# Designing an antibody Fv against UPF0033 domain-containing protein: what helps and what hurts

The target is UPF0033 domain-containing protein from Magnetovibrio sp.: MEKRLDLRGLSCPIPVLKANKAIRQMSAGDVLVCEVTDPASPGDFQNFCSSTGHQLISCETHDASWVLIIKLSA

The starting antibody Fv, with heavy chain (HC) and light chain (LC) each numbered sequentially from 1: VH: EVQLVESGGGVVQPGGSLRLSCAASGFLLNDSTMHWVRQAPGKGLEWVSVIILIINMEYYADSVKGRFSISRDDSKNSLYLQMNSLRTEDTALYYCAKEEVYLDDDSDTIEFKLDVWGQGTTVTVSS VL: QSVLTQPPSASGTPGQRVTISCSGSSSLIGRKDVNWYQQLPGTAPKLLIYSNDKRASGVPDRFSGSKSGTSASLAISGLQSEDEADYYCAANGKRARWVFGGGTKLTVL

Structure prediction before any mutation:
């Protein structure tokens, strides 16, 4: 299952807080796609995934935004 | 009941070090966002530092960056502020505070507040 | 660094209405919510208002907040002697840092 979050315009640490809340309703193997504009968010999500064991699959850069794709682990 | 108790303040000479503690009770620190805020005698509130435990990141006010370090000990449910290279302008009452964040699943509503404060611990830096 | 500007003092007599202003940049007050804190002499700050206009638990109806553009306001109606305190506005800036106003000392005459 894939869930998408529009987190553009939100500042650190809000994007990760919202992503973590969404993950509570998701299962291992599910995919979370996050759109962000805060330049701190790619690093924040990398730290978040490292500490939780979720996999940061990709970080696509667009002008002044990023699309982060996360695969949930068990 | 949620409670924060600061300790470790004292009198120190310029260039000295102190470590402040903030003991939390009634909740676990684990993925909280915690702050240090200080108040010089007769002055206003000044934000000092934050630790955002969910992403394991710390940020500091420019006036203390490179000299202060925030950390935690989960086994003691406590927050710390290591203060090095102290200056007279660091003289203040130091509070720890807990940030509460409300996130609505279905809306843009995001509510931030520092609603739990300790009573503070006094740091005096003088010759 | 971002700054929130408050008048250094305000005064009123019991029963009157007093307002305390807080101004800042568009990136701070214009885009962020404003909180208000009360600090009674010798005590820790206490949250009064969050999200511009919401009262914290246990705060009387006579305290109210508002925001328009780059200016926020705390209003105290039915002023009482126990309202004599310092009042701070605050906003959550980038990277979870808080910015406090310089504080307003309210005197009840």
């Amino acid at each position: 299952m894939e869930k998408r979050l529009d987190l553009r315009g939100l500042s650190c640490p809000i994007p990760v807080l919202k992503a973590n809340k969404a993950i509570r309703q998701m299962s291992a193997g599910d995919v979370l796609v996050c759109e962000v504009t805060d330049p701190a968010s790619p690093g924040d999500f990398q730290n978040f995934c490292s500490s939780t064991g979720h996999q940061l699959i990709s970080c696509e850069t667009h002008d002044a935004s990023w699309v982060l794709i996360i695969k949930l682990s068990a | 009941e949620v409670q924060l108790v600061e300790s470790g303040g004292g009198v120190v000479q310029p260039g000295g070090s102190l470590r402040l503690s903030c003991a939390a009770s009634g909740f676990l620190l684990n993925d909280s966002t915690m702050h240090w805020v200080r108040q010089a005698p007769g002055k206003g509130l000044e934000w000092v530092s934050v630790i955002i435990l969910i992403i394991n990141m710390e940020y500091y006010a420019d006036s203390v960056k490179g000299r202060f370090s925030i950390s935690r000990d989960d086994s003691k449910n406590s927050l710390y502020l290591q203060m090095n290279s102290l200056r007279t302008e660091d003289t203040a009452l130091y509070y720890c505070a807990k940030e509460e964040v409300y996130l609505d699943d279905d809306s843009d509503t995001i509510e931030f507040k520092l609603d739990v404060w300790g009573q503070g611990t006094t740091v005096t830096v003088s010759s | 660094q971002s700054v929130l500007t408050q008048p250094p003092s305000a005064s009123g007599t019991p029963g009157q209405r007093v307002t305390i202003s807080c101004s800042g940049s568009s990136s701070l007050i214009g885009r962020k919510d404003v909180n208000w804190y009360q600090q009674l002499p010798g005590t820790a700050p206490k949250l009064l208002i969050y999200s511009n206009d919401k009262r914290a638990s246990g705060v009387p109806d006579r305290f109210s907040g508002s925001k328009s553009g780059t200016s926020a306001s705390l209003a105290i109606s039915g002023l009482q002697s126990e309202d004599e305190a310092d009042y701070y506005c605050a906003a959550n800036g980038k990277r979870a840092r808080w910015v406090f106003g310089g504080g307003t000392k309210l005197t009840v005459l």

Every structure and every ranking below is a structure prediction model's opinion of the interface, not something measured in a lab.

## 1. LC Arg95→Gly

Arg95 sits in CDR-L3, where it makes only light contact with target Cys12 and Ala40. Glycine removes the whole side chain.

The modelled interface comes out level with the starting design, so the substitution is not kept. Gly95 still grazes Cys12 but no longer reaches Ala40. Little was touching here, which probably explains why little changes.

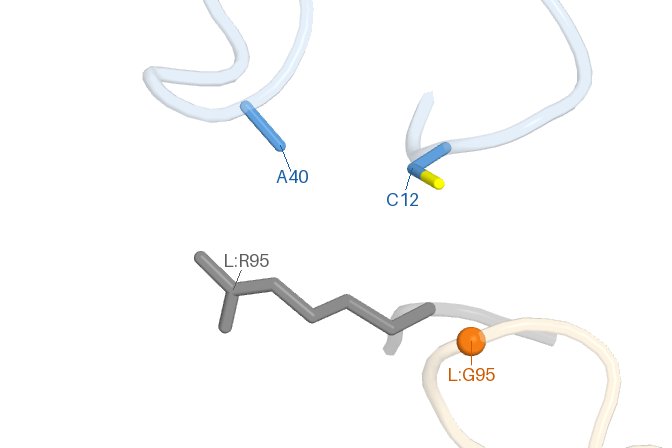
LC Arg95→Gly near target Cys12 and Ala40, with the old side chain in gray, the new one in orange and the target's residues in blue. Here and below, any dashes link polar atoms that lie close in one sampled model; the text goes by what most predictions agree on, which may be fewer bonds.

## 2. HC Tyr59→Phe/Asp105→Glu/Phe112→Leu

Tyr59, in CDR-H2, lightly touches target Cys12 and Asp44. In CDR-H3, Asp105 forms a salt bridge with target Lys21, and Phe112 rests against target Ile14.

By the model, this version is about as likely to bind as the working design, which stays unchanged. Phe59 keeps only a slight touch on Cys12, Glu105 lies against Lys21 without a modelled salt bridge, and Leu112 still covers Ile14. Each new residue broadly preserves the old character, acidic at 105 and nonpolar at 112, which may be why the ranking holds.

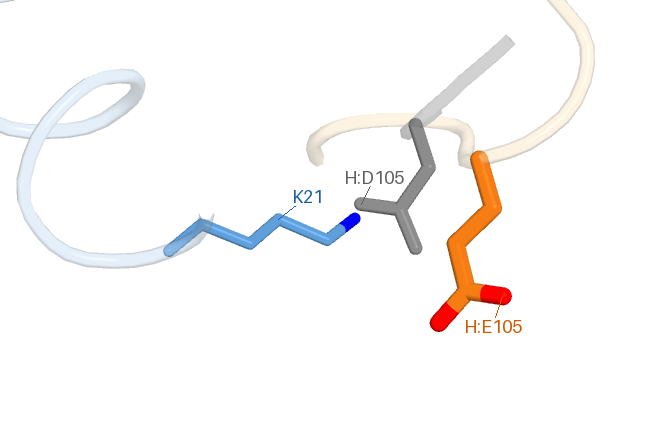
HC Asp105→Glu beside target Lys21.

## 3. HC Ile55→Gly

Ile55 is in CDR-H2, with its side chain against target Val16 and Asp44. Glycine leaves nothing there but backbone.

The design is predicted to bind worse, and Ile55 stays. Gly55 only brushes target Asn47, Phe48 and Ser51, and HC Val101 loses its contact with target Leu17. HC Met57 reaches Val16 and LC Arg95 forms a salt bridge with Asp44, but these gains seem not to make up for the lost nonpolar side chain.

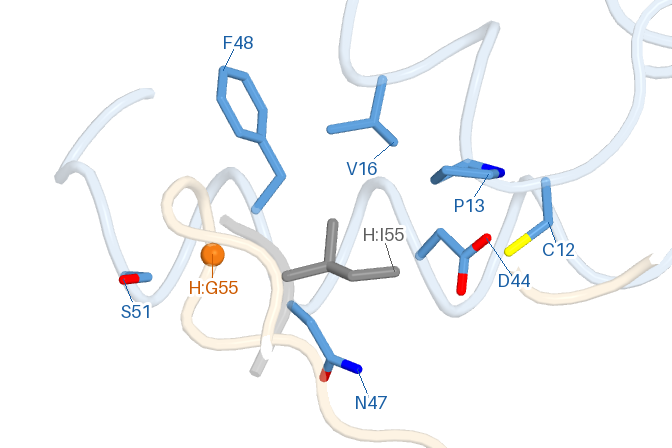
HC Ile55→Gly, with target Val16, Asp44, Asn47, Phe48 and Ser51 among the residues drawn.

## 4. HC Leu103→Ile

Leu103, in CDR-H3, lies against target Leu17, Lys18 and Lys21, and its backbone hydrogen-bonds to Lys21. Isoleucine has the same size and the same nonpolar nature.

The substitution ranks neither higher nor lower, and the working design keeps leucine. Ile103 reproduces all of those contacts, as expected of so close a relative, though HC Val101 loses its hold on Leu17.

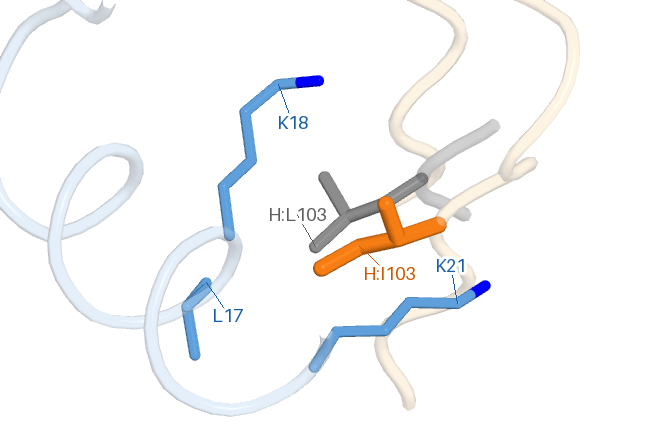
HC Leu103→Ile against target Leu17, Lys18 and Lys21.

## 5. HC Ile55→Phe

Position 55 again, this time with a bulky aromatic ring in place of the isoleucine that meets target Val16 and Asp44.

The modelled interface deteriorates, so Ile55 remains. Phe55 actually meets more of the target: Val16, Leu17, Asn20 and Phe48. But HC Val101 loses Leu17 and HC Phe112 loses Ile14. The larger ring may fit only at its neighbors' expense.

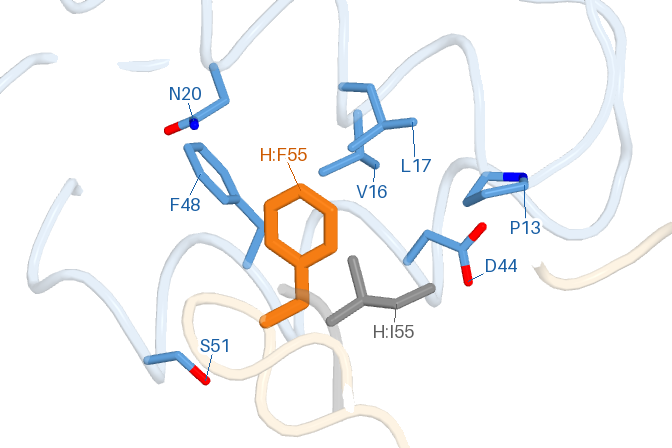
HC Ile55→Phe, with target Val16, Leu17, Asn20, Asp44 and Phe48 among the residues drawn.

## 6. HC Asn56→Gln

Asn56, next door in CDR-H2, has no lasting contact with the target. Glutamine carries the same amide on a longer side chain.

This version is predicted to bind better, and Gln56 joins the working design. The new side chain now rests against target Ser51. The extra length plausibly lets a polar group reach a polar neighbor.

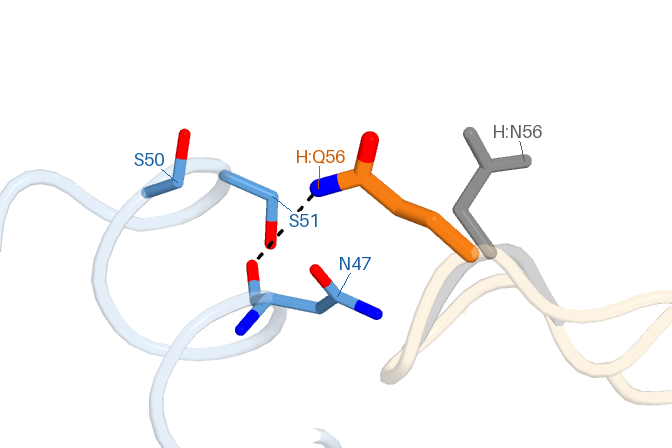
HC Asn56→Gln near target Asn47, Ser50 and Ser51.

## 7. HC Asp108→Ile

Asp108 is in CDR-H3 and has no lasting target contact in the working design. Isoleucine trades its negative charge for a nonpolar side chain.

By the model, the result is less likely to bind, and Asp108 is retained. Ile108 finds no contact of its own, while HC Leu103 loses its contact with target Lys21. Losing an acid near the target's lysines may matter, but the contacts alone don't settle it.

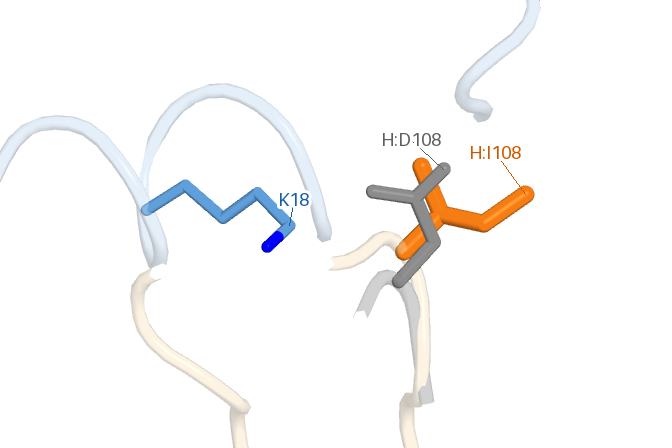
HC Asp108→Ile, with target Lys18 drawn.

## 8. HC Ile55→Lys/Leu103→Lys

Both positions are nonpolar contact points. Ile55 meets target Val16 and Asp44, with its backbone hydrogen-bonded to Asn47; Leu103 covers Leu17, Lys18 and Lys21, with its backbone hydrogen-bonded to Lys21.

The pair ranks lower and is set aside. The binder shifts on the target, and neither lysine keeps a lasting contact. HC Leu53 picks up Leu17 and Asn20, and the HC Tyr102 side chain hydrogen-bonds to the backbone of Leu17, but HC Ile54 loses Val16, Leu17 and Asn20. A positive charge at 103 would face two target lysines, a likely source of repulsion, though the two changes can't be separated.

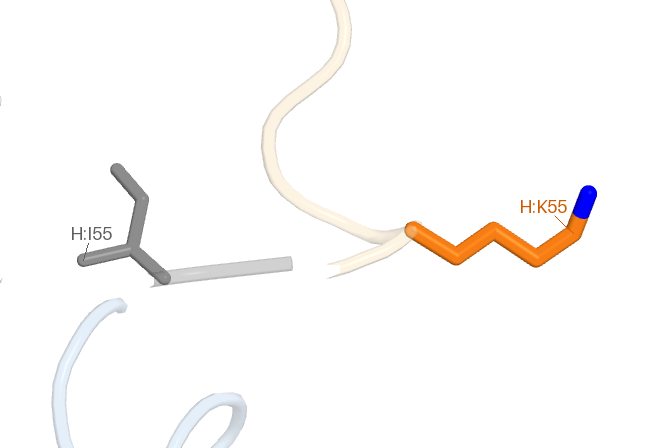
HC Ile55→Lys, with the old binder laid onto the new pose and no target residue close enough to be drawn.

## 9. HC Gln56→Leu/LC Arg95→Trp

Gln56 rests against target Ser51, and LC Arg95 now sits against target Cys12. The substitutions bring in a nonpolar chain and a large aromatic one.

The modelled interface deteriorates sharply, and both are dropped. Oddly, Leu56 still meets Ser51 and Trp95 still meets Cys12. HC Ile55 even gains Phe48, while HC Ile54 loses Val16 and Leu17. Those losses hardly seem enough to explain so large a drop.

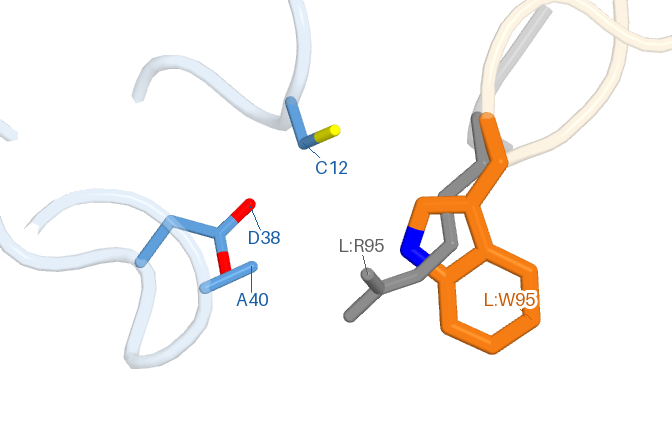
LC Arg95→Trp near target Cys12, Asp38 and Ala40.

## 10. HC Tyr59→Phe/Asp105→Gln/Ile110→Met

Tyr59 lightly touches target Cys12, Asp105 holds its salt bridge with target Lys21, and Ile110, also in CDR-H3, covers target Ile14 and Lys18.

The trio is predicted to bind worse and goes no further. Met110 keeps both of its contacts, Phe59 has none that last, and Gln105 merely grazes Lys21. HC Ile54 gains a backbone hydrogen bond to Ser51 but loses Leu17, as does HC Val101. The missing charge at 105 is a reasonable suspect, since glutamine cannot form a salt bridge.

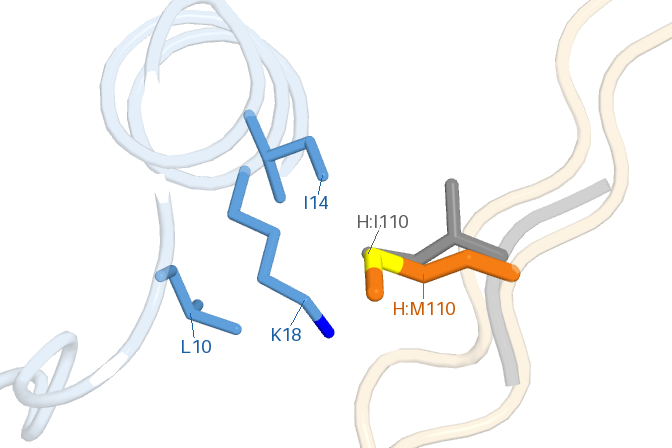
HC Ile110→Met against target Leu10, Ile14 and Lys18.

## 11. HC Met57→Glu/Val101→Ala/Leu103→Tyr

Met57, in CDR-H2, skims target Asp44 and Asn47. Val101 meets target Leu17, and Leu103 spans Leu17, Lys18 and Lys21.

The combination ranks lower, and the working design stands. Glu57 places a negative charge close to Asp44, Ala101 touches nothing lasting, and Tyr103 retains only a faint contact with Lys21. HC Phe112 gains Leu17, while HC Ile54 loses Val16 and Leu17. Like charges at 57 and lost nonpolar contact in CDR-H3 could both contribute.

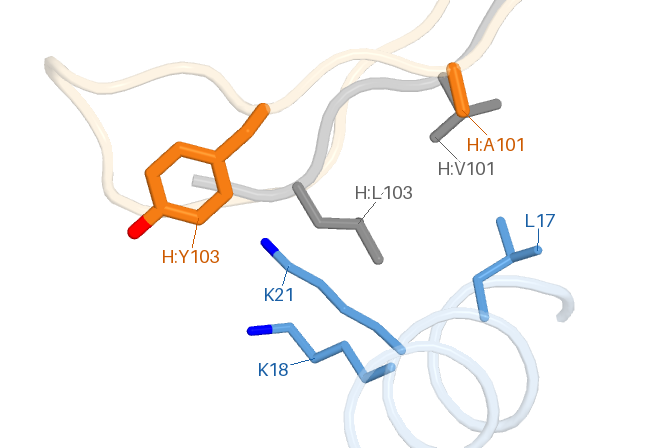
HC Leu103→Tyr and Val101→Ala near target Leu17, Lys18 and Lys21.

## 12. HC Ile54→Leu/LC Gly93→Leu

Ile54, in CDR-H2, covers target Val16, Leu17, Asn20 and Phe48. LC Gly93, in CDR-L3, has no lasting target contact.

The modelled interface improves, and both substitutions are carried forward. Leu54 keeps Val16, Asn20 and Phe48, gives up Leu17, and gains a backbone hydrogen bond to Ser51. Leu93 still touches nothing, but HC Ile55 now reaches Phe48 and LC Lys94 reaches Ser11. Leucine preserves the nonpolar character at 54; how the credit divides is unknown.

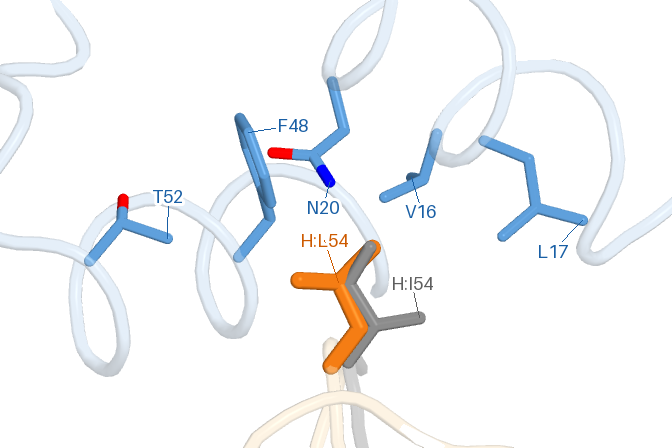
HC Ile54→Leu against target Val16, Leu17, Asn20, Phe48 and Thr52.

## 13. HC Ile52→Met/Leu103→Glu/LC Ala96→Met

Ile52, in CDR-H2, sits on target Pro13. Leu103 still spans Leu17, Lys18 and Lys21, and LC Ala96, in CDR-L3, skims Cys12 and Pro13.

This version falls far behind by the model, and none of it is kept. On paper it gains a lot: Met52 meets Pro13 and Leu17, LC Met96 meets Pro13, Glu103 forms a salt bridge with Lys21, HC Leu53 adds a backbone hydrogen bond to Ser51, and HC Gln56 meets Asn47 and hydrogen-bonds with Ser51. Glu103, however, gives up the nonpolar contact with Leu17, which one salt bridge may not repay.

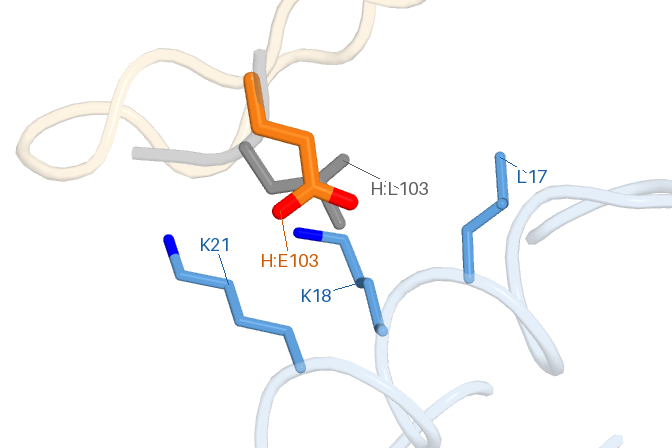
HC Leu103→Glu near target Leu17, Lys18 and Lys21.

## 14. HC Ile52→Arg/Ile110→Thr/Phe112→Tyr

All three old residues are nonpolar contacts: Ile52 on target Pro13, Ile110 on Ile14 and Lys18, and Phe112 on Ile14.

The trio is predicted to bind far worse, and the working design is untouched. The model no longer settles on a trustworthy placement, so the new contacts can't be read. Putting charged or polar groups where nonpolar ones met Pro13 and Ile14 is the likely problem, though no single change can be blamed.

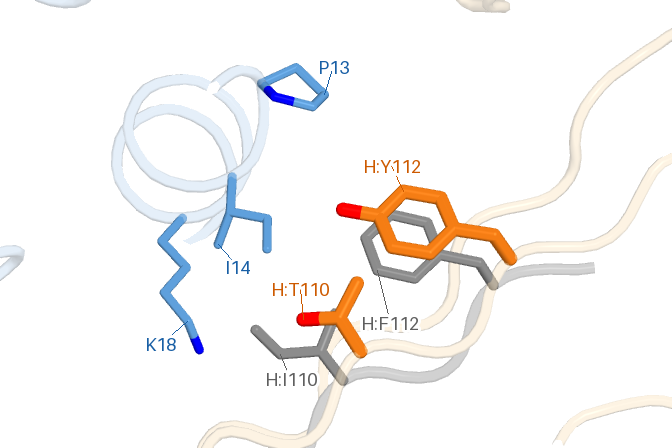
HC Ile110→Thr and Phe112→Tyr near target Pro13, Ile14 and Lys18.

## 15. HC Met34→Leu/Leu103→Phe/LC Lys94→Arg

Met34, in CDR-H1, has no lasting target contact. Leu103 covers Leu17, Lys18 and Lys21, and LC Lys94 rests against target Ser11.

The trio ranks higher, and all three substitutions enter the working design. Phe103 keeps the three side-chain contacts without the backbone hydrogen bond to Lys21. LC Arg94 stays on Ser11 and adds a salt bridge with Asp38. HC Asp108 now pairs with Lys18 through both a salt bridge and a backbone hydrogen bond, and HC Phe112 gains Leu17 as HC Val101 loses it. The new pairings of opposite charge are a plausible reason, but the trio was never split.

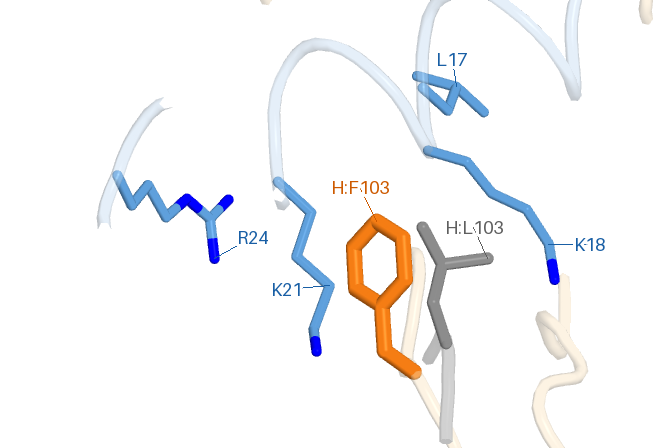
HC Leu103→Phe against target Leu17, Lys18, Lys21 and Arg24.

## 16. LC Leu28→Ile

Leu28, in CDR-L1, has no lasting contact with the target, and isoleucine is a near twin in size and polarity.

The model sees no real difference, so leucine stays. Ile28 makes no lasting contact either, which fits a position away from the interface.

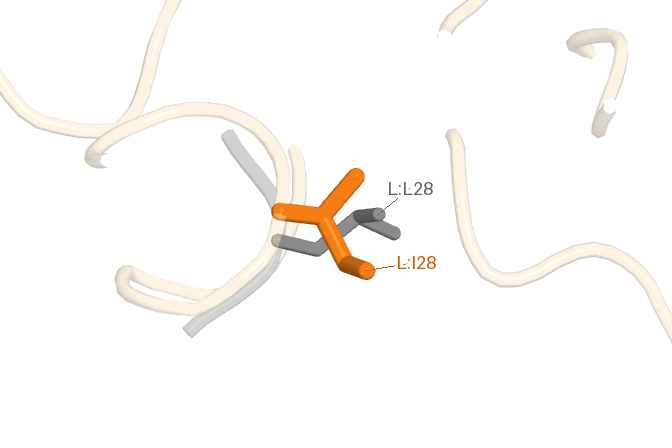
LC Leu28→Ile, with no target residue close enough to be drawn.

## The best design, and what this target wants

The best design overall is the one from round 15, predicted to bind far better than the start. It carries HC Met34→Leu/Ile54→Leu/Asn56→Gln/Leu103→Phe and LC Gly93→Leu/Lys94→Arg: VH: EVQLVESGGGVVQPGGSLRLSCAASGFLLNDSTLHWVRQAPGKGLEWVSVIILLIQMEYYADSVKGRFSISRDDSKNSLYLQMNSLRTEDTALYYCAKEEVYFDDDSDTIEFKLDVWGQGTTVTVSS VL: QSVLTQPPSASGTPGQRVTISCSGSSSLIGRKDVNWYQQLPGTAPKLLIYSNDKRASGVPDRFSGSKSGTSASLAISGLQSEDEADYYCAANLRRARWVFGGGTKLTVL

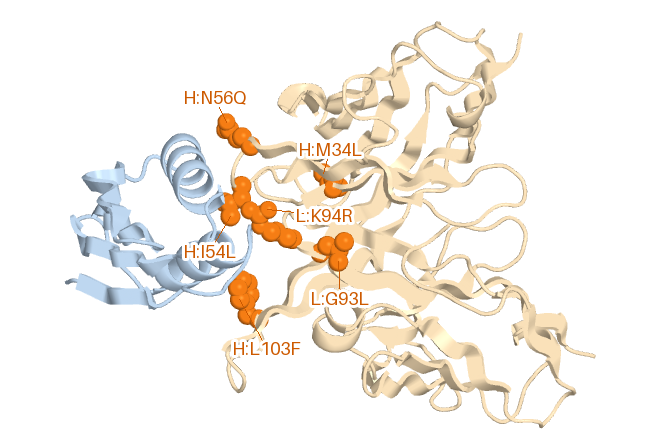
The whole final complex, with the target in pale blue, the binder in pale orange and the side chains that differ from the start as orange spheres.

The predictions favor a nonpolar core ringed by well-placed charges. In CDR-H2, HC 55 is best left as isoleucine: glycine and phenylalanine each rank lower on their own. HC 54 accepts isoleucine or leucine against target Val16, Asn20 and Phe48. HC 52 looks best as isoleucine on Pro13, though its alternatives were only tried in company. Glutamine at HC 56, facing Ser51, is the one gain seen in isolation.

In CDR-H3, HC 103 wants a nonpolar side chain over Leu17 and the lysines. Leucine and isoleucine rank level, and phenylalanine appears in a winning trio; lysine, glutamate and tyrosine all appear in losing sets. HC 110 and 112 also seem to call for nonpolar residues near Ile14. Acids suit the lysine side of the target: keep aspartate at HC 108, and an acid at HC 105 opposite Lys21. On the light chain, arginine at 94 can pair with Asp38, although its own share of the gain is unproven.

What to avoid, by the same predictions, is positive charge facing Lys18 and Lys21, probably negative charge beside Asp44, and polar replacements in the nonpolar core. More contacts do not guarantee a better ranking, as phenylalanine at HC 55 shows.